Shaping a Minibinder to the Surface of a Rhodococcus DUF3168 Protein

A protein surface that mixes aromatic and aliphatic side chains with polar groups makes competing demands on a binder, which must shield the nonpolar atoms from water without crowding them or depriving their polar neighbours of hydrogen bonds. A DUF3168 domain-containing protein from Rhodococcus poses this problem for a helical minibinder of 66 residues.

Target sequence: MNITQATAKVVATLEGSGLRVQGWAERKVVPPVAIVVPAQPFLDSEGDTTFEHPFVLHYLVQLVAGRGTGDTVQRALEDDITAAVLALTDVGMSVDDVQYPLIGTEDDSPTIGAQIEASVTINLKEDV

Starting binder sequence: SRDEMKREFFKELYEFFRQGYLFKNGLDTPESEVIDAFENDMKELLKGHEEDLKLFELFIEELKNQ

Structure prediction before any mutation:
């Protein structure tokens, strides 16, 4: 599995959990939405850092809830976080961190979101 | 070859890193800044692995000359 395939698997897994995923470079983000980006740091190794060991890719999954910060929006976001975490772990990915709630502002309106850090192990030595 | 495979992987890693870097720092971030940040992170990651580091240095010089 290469990096492009790993990213596609993360996106497909999140979509399978019921989330709508947008690209991070899209001109307009339309909540409720999940956005998948590479994390910083983006890479480490399960052993000595060489091509003889698996690499670990790190992703951020940014969840942005619909308008408002009321109880209904918070509970929907909490359900989305739970569904995403379960889906990612069910396909053998790691969930390394969850930050919630993340409070922000969009067009002078309050927003609520979450951030999930996930990781995927890949091997360069995939045979053809 | 194995060297060609590693080179293609460095290219994939760069594109992956670049997306995360631009997301954090903005789409208007100069490409030279992105490349320098990638170089610094990868050199630390490859520290002590001289053959892999030599291949990476060839890759990064090629990337800088594009």
């Amino acid at each position: 599995m290469n990096i492009t395939q790993a990213t596609a698997k993360v996106v497909a897994t999140l979509e399978g959990s019921g989330l709508r995923v947008q690209g991070w470079a899209e001109r307009k983000v339309v909540p409720p939405v999940a956005i998948v980006v590479p994390a910083q740091p983006f890479l480490d190794s399960e052993g000595d850092t060489t091509f003889e060991h698996p690499f670990v890719l790190h992703y951020l999954v940014q969840l942005v809830a619909g308008r408002g910060t009321g109880d209904t929006v918070q509970r929907a976001l909490e359900d989305d976080i739970t569904a995403a975490v379960l889906a990612l772990t069910d396909v053998g990915m790691s969930v390394d961190d969850v930050q919630y709630p993340l409070i922000g502002t969009e067009d002078d309106s309050p927003t609520i979101g979450a951030q999930i850090e996930a990781s995927v192990t890949i091997n360069l030595k995939e045979d053809v | 070859s194995r060297d060609e495979m590693k080179r293609e992987f460095f290219k994939e890693l760069y594109e992956f890193f670049r997306q995360g870097y631009l997301f954090k720092n903005g789409l208007d971030t100069p490409e030279s800044e992105v490349i320098d940040a990638f170089e610094n992170d990868m050199k630390e990651l490859l520290k002590g692995h001289e053959e892999d580091l030599k291949l990476f240095e060839l890759f990064i010089e090629e990337l800088k000359n594009q």

All structures and changes in binding are computed, and none is confirmed by measurement. Each variant is made from and compared with the baseline, the best design so far, and its mutations, always in the binder, are carried forward only where stated.

Due to R2A and F9M, the predicted interaction is severely undermined. Both lie in the binder's first helix. Alanine forfeits the salt bridge to target Glu52, while methionine keeps target Phe51 and Leu124 but loses Ile3, Phe55 and Ile122. Either loss could be responsible.

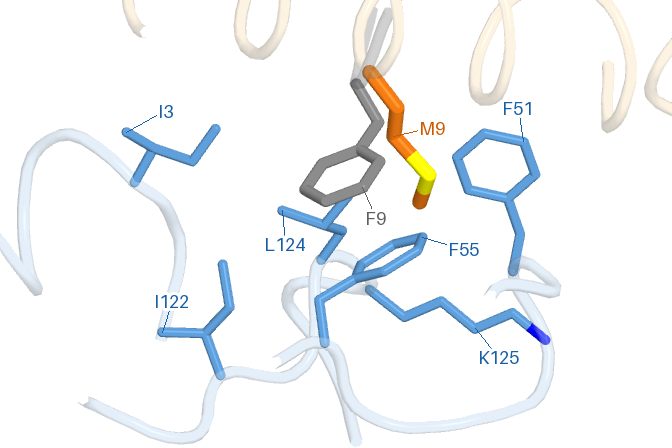
F9M is shown near target Ile3, Phe51, Phe55 and Leu124, with the old side chain gray, the new one orange and target residues blue. Each close-up shows one of several predicted models, with close polar atoms joined by dashes; the description keeps to bonds found in a majority of the models.

Following L22M and L46P, the modelled complex is far less stable. Binder Leu22 originally rests against target Trp24, and binder Leu46 grazes target Thr49. The variant cannot be placed reliably, perhaps because proline, lacking an amide hydrogen, disrupts the second helix.

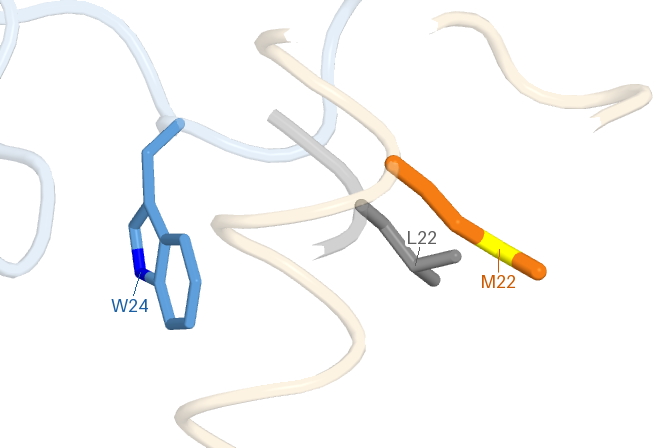
L22M is shown beside target Trp24.

Incorporating E12Q and L22Y is expected to reduce affinity. Tyrosine preserves the contact with target Trp24, whereas glutamine stays against target Ile3 but loses the hydrogen bond to its backbone. The cost may lie in that bond or in the bulkier ring.

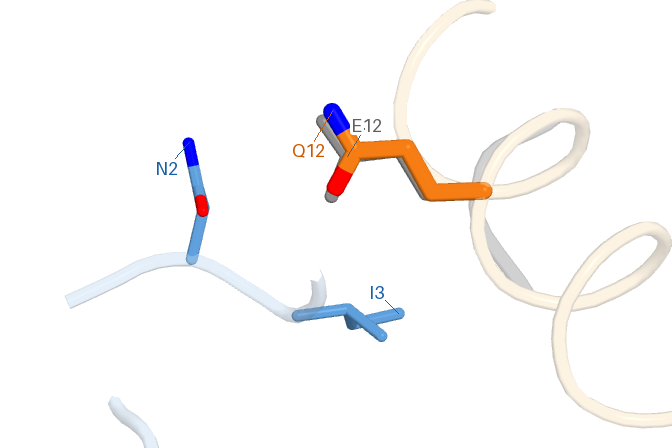
E12Q is shown with target Asn2 and Ile3.

The pair F23L and S32D merits a look, because it greatly impairs predicted binding. Binder Phe23 ordinarily lies against target Trp24 and Val37, while binder Ser32 has no lasting partner. No dependable bound structure emerges, though losing the ring seems the likelier cause.

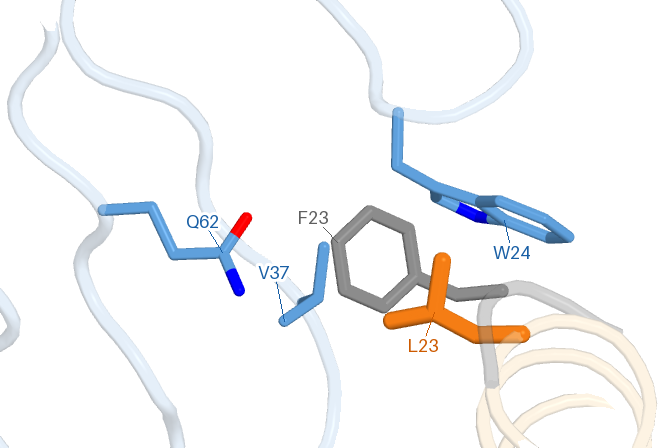
F23L is shown with target Trp24, Val37 and Gln62.

Due to F23I alone, the computed interaction is again badly weakened, and the binder's placement is uncertain. This isolates position 23 and suggests that a branched aliphatic group cannot replace a broad aromatic face beside target Trp24.

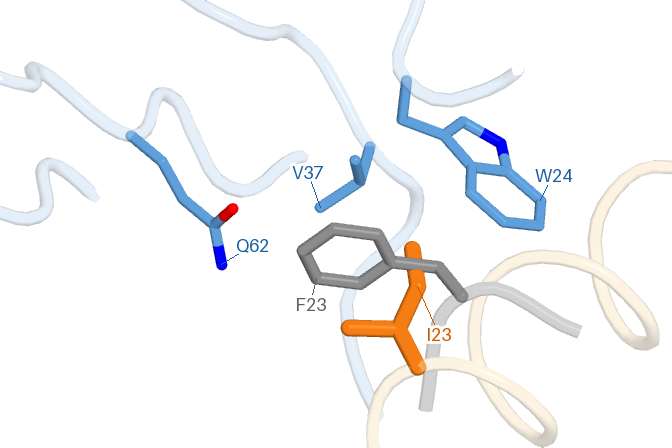
F23I is shown with target Trp24, Val37 and Gln62.

Following Q19F, the complex is predicted to be much less stable. Phenylalanine meets target Trp24 and Pro38 as glutamine does, but binder Glu12 loses its bond to the target backbone and binder His49 leaves target Asp48. A rigid, nonpolar ring here may shift how the first helix sits.

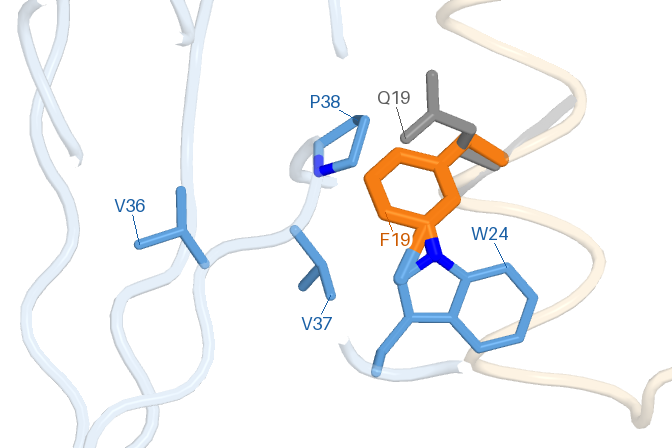
Q19F is shown near target Trp24 and Pro38.

Incorporating M5R and F16I sharply reduces predicted affinity. Binder Met5 only brushes target Leu124, but binder Phe16 nestles among target Ile3, Pro38, Phe42, Leu57 and Tyr59. Underfilling this hydrophobic pocket is a plausible cause, although the variant yields no trustworthy arrangement and arginine may contribute.

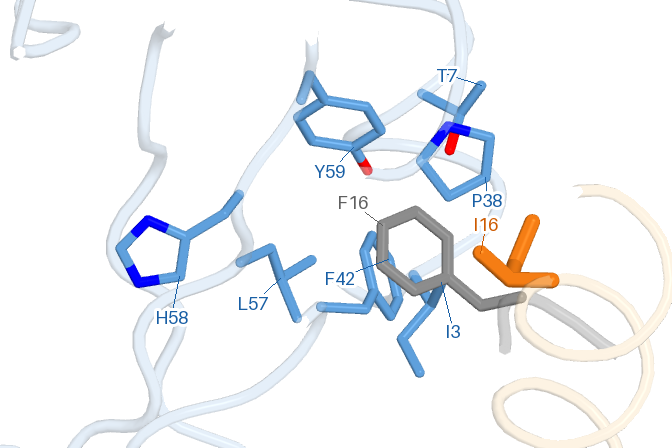
F16I is shown among target Ile3, Pro38, Phe42, Leu57 and Tyr59.

M5L with F17L deserves attention, as it strongly impairs modelled binding. The new Leu5 gains packing against target Leu124 and Glu126, but binder residues 17 and 38 both lose hold of target Phe42. Breaking up this aromatic cluster appears to outweigh the gain.

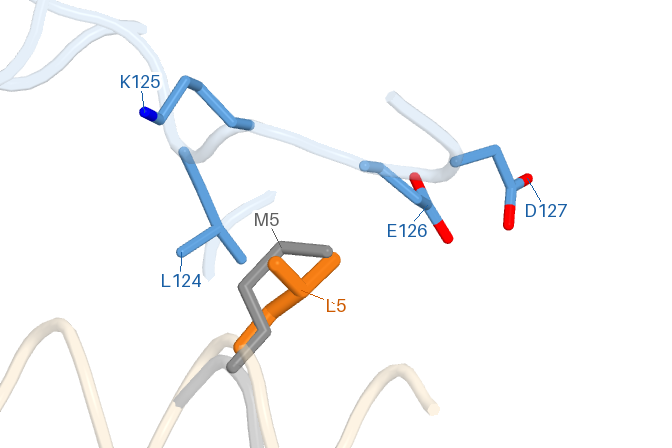
M5L is shown near target Leu124 and Glu126.

Due to L13A, the predicted interaction is reinforced. Leucine, midway along the first helix, presses against target Ile3, Phe42 and Leu43, whereas alanine scarcely reaches the surface. Although some contacts lapse elsewhere, binder Met5 gains target Phe51, binder Phe9 gains target Leu43, and binder Glu12 hydrogen-bonds to target Thr4. The small side chain seemingly lets its neighbours settle better, and this variant becomes the baseline.

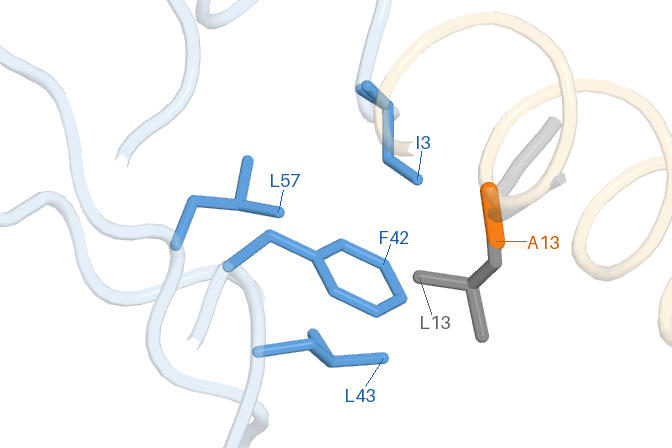
L13A is shown with target Ile3, Phe42, Leu43 and Leu57.

Following M5I and K6D, the computed complex is far less stable. Methionine and lysine both lay long, flexible chains against target Phe51, with methionine also reaching Leu124. Their replacements make no persistent contact, probably because they are too short.

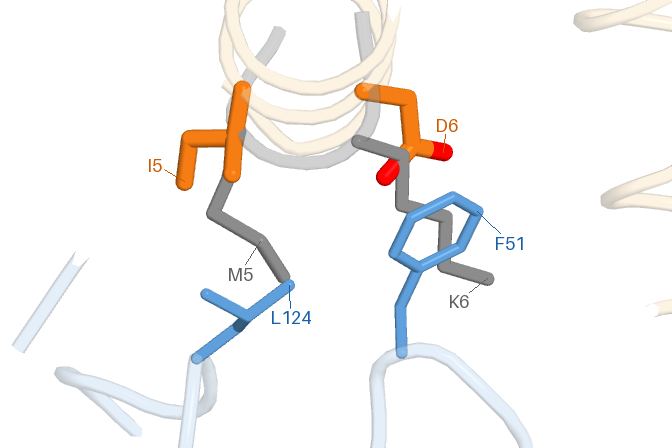
M5I and K6D are shown with target Phe51 and Leu124.

Incorporating E12Q and L45I is predicted to boost affinity. Glutamine loses the bond to target Thr4 but this time keeps the one to the Ile3 backbone. Isoleucine retains target Leu43 while releasing Asp44 and Thr49, and nearby binder Leu46 and Asp52 engage target Thr50. A better fit along this target loop may explain the gain, although neither mutation is isolated. Both enter the baseline.

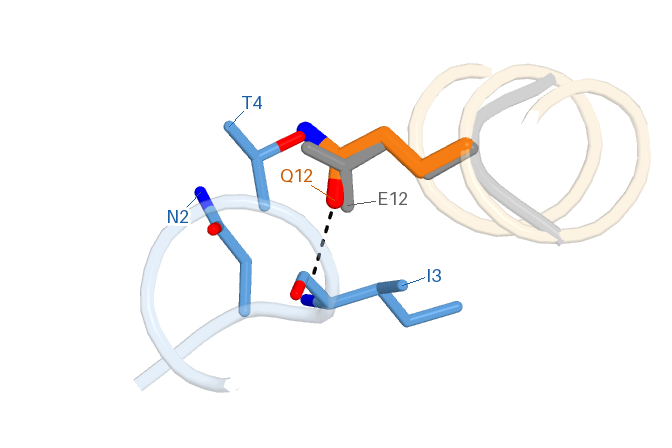
E12Q is shown with target Asn2, Ile3 and Thr4.

Q19E with K24R merits a look, because it improves predicted binding. Glutamate preserves glutamine's hydrogen bond to target Trp24 and its packing against Trp24 and Pro38. Where lysine has no stable partner, arginine lies against target Gln40 and hydrogen-bonds to it, and binder Asp41 bonds to it too. This polar network plausibly supplies the benefit, and both mutations are carried forward.

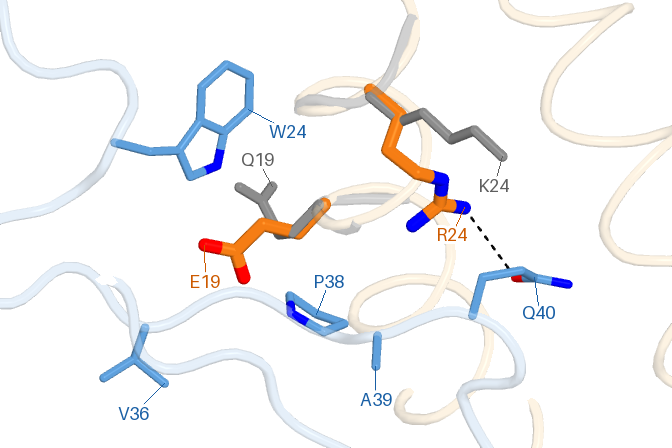
Q19E and K24R are shown near target Trp24, Pro38 and Gln40.

Due to A13F and F17T, the modelled interaction is severely undermined. The new ring reaches target Ile3, Phe42 and Leu43, but threonine only skims Phe42, and binder Phe38 parts from it. Renewed crowding at position 13 and a broken aromatic cluster may both contribute.

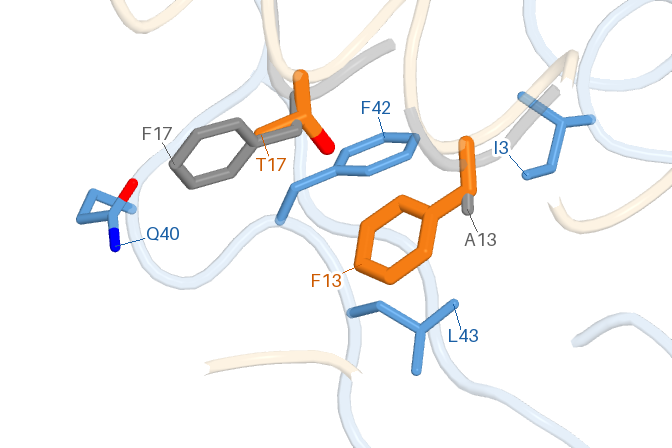
A13F and F17T are shown with target Ile3, Gln40, Phe42 and Leu43.

Following F16I and F38I, the predicted complex is much less stable. Binder Ile16 retains target Ile3, Pro38 and Phe42 but no longer reaches the strand residues Leu57 and Tyr59, while binder residue 38 loses target Phe42. Isoleucine appears too short at either site.

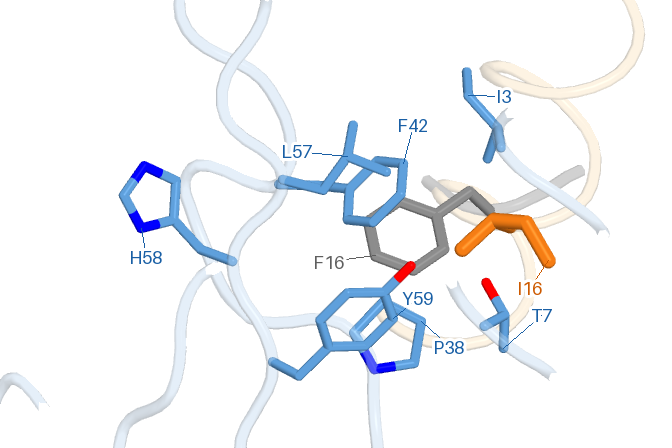
F16I is shown among target Ile3, Pro38, Phe42, Leu57 and Tyr59.

Incorporating A13L and E19L is expected to reduce affinity greatly. Restoring Leu13 recovers its old contacts but separates binder Phe9 from target Leu43, consistent with crowding. Binder Leu19 still touches target Trp24 and Pro38 yet cannot accept a hydrogen bond from the indole, which may add to the cost.

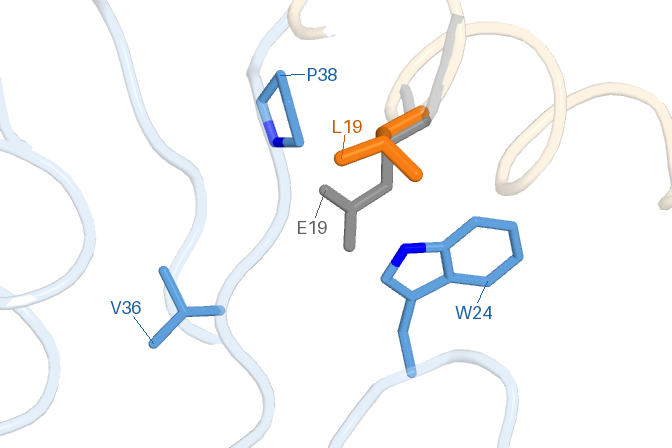
E19L is shown with target Trp24, Val36 and Pro38.

F9Y with I45V deserves attention, as it heavily impairs computed binding. Tyrosine loses target Ile3 and Leu43, and the shorter valine only grazes Leu43. The hydroxyl may be unwelcome in such nonpolar surroundings, though its effect cannot be separated from the thinner packing at position 45.

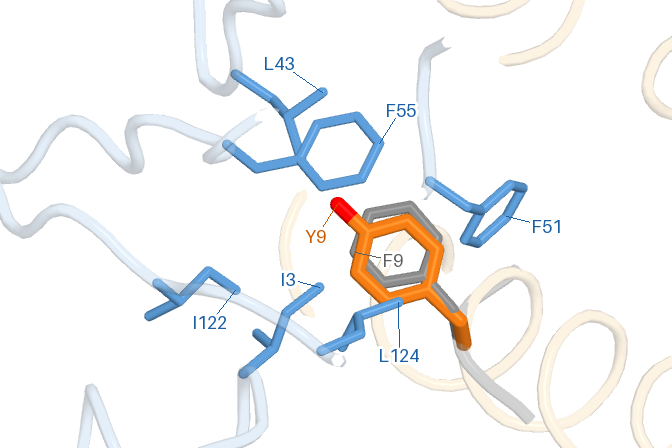
F9Y is shown near target Ile3, Leu43, Phe51 and Phe55.

With L22D and H49S, the predicted interaction is essentially undisturbed. Aspartate, like leucine, lies against target Trp24, although binder Glu19 loses its hydrogen bond there. Serine, in a binder loop, gives up histidine's bond to the target Asp48 backbone and most of its packing along Asp48 to Thr50. The contacts do not explain this tolerance, and the baseline is unchanged.

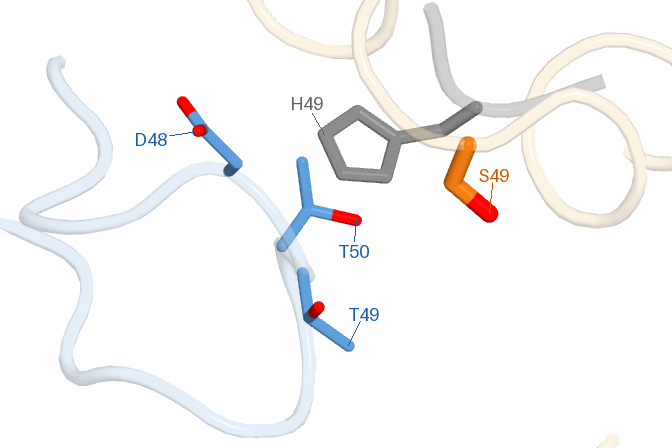
H49S is shown with target Asp48, Thr49 and Thr50.

Following F38I alone, the modelled complex is far less stable. This second-helix position loses target Phe42, while binder Asp41 loses its bond to target Gln40. The ring therefore seems both to complete the aromatic cluster and to position its helix.

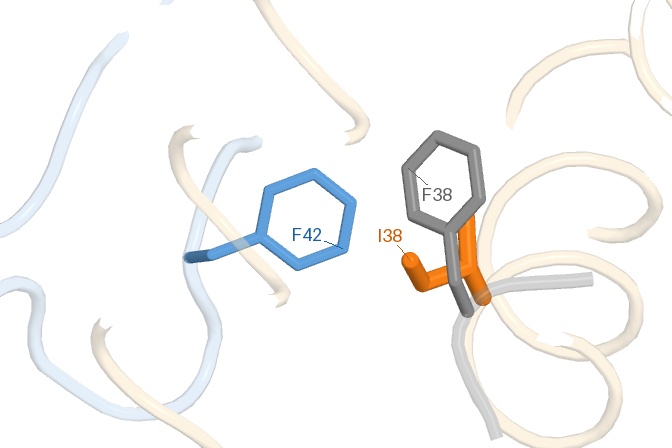
F38I is shown beside target Phe42.

The best design overall carries E12Q, L13A, Q19E, K24R and L45I. Its interface is modelled with confidence, and it is predicted to bind far better than the starting design.

Final binder sequence: SRDEMKREFFKQAYEFFREGYLFRNGLDTPESEVIDAFENDMKEILKGHEEDLKLFELFIEELKNQ

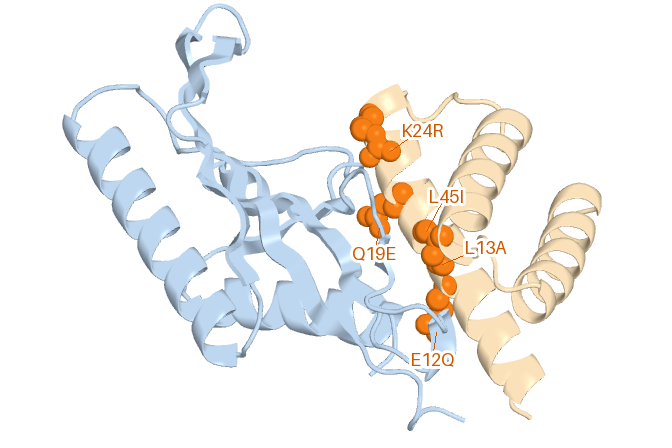
The final complex is shown with the target pale blue, the binder pale orange and side chains that differ from the start as orange spheres.

The predictions favor a binder built around phenylalanines: Phe9 against target Ile3, Leu43, Phe51 and Phe55, Phe16 reaching target Leu57 and Tyr59, Phe17 and Phe38 against target Phe42, and Phe23 beside target Trp24 and Val37. The evidence is most direct at positions 23 and 38, since the others change only in paired mutations. Amid these rings, binder position 13 is best kept as small as alanine.

Around this core, the models favor long side chains at binder positions 5 and 6 for target Phe51, arginines at 2 and 24 for target Glu52 and Gln40, polar residues at 12 and 19, and isoleucine at 45, although most of these preferences also rest on pairs. Binder positions 22 and 49 tolerate at least some polar replacement. The predictions discourage exchanging the core rings for aliphatic groups, adding bulk at 13, making 19 hydrophobic and, probably, placing proline in the second helix.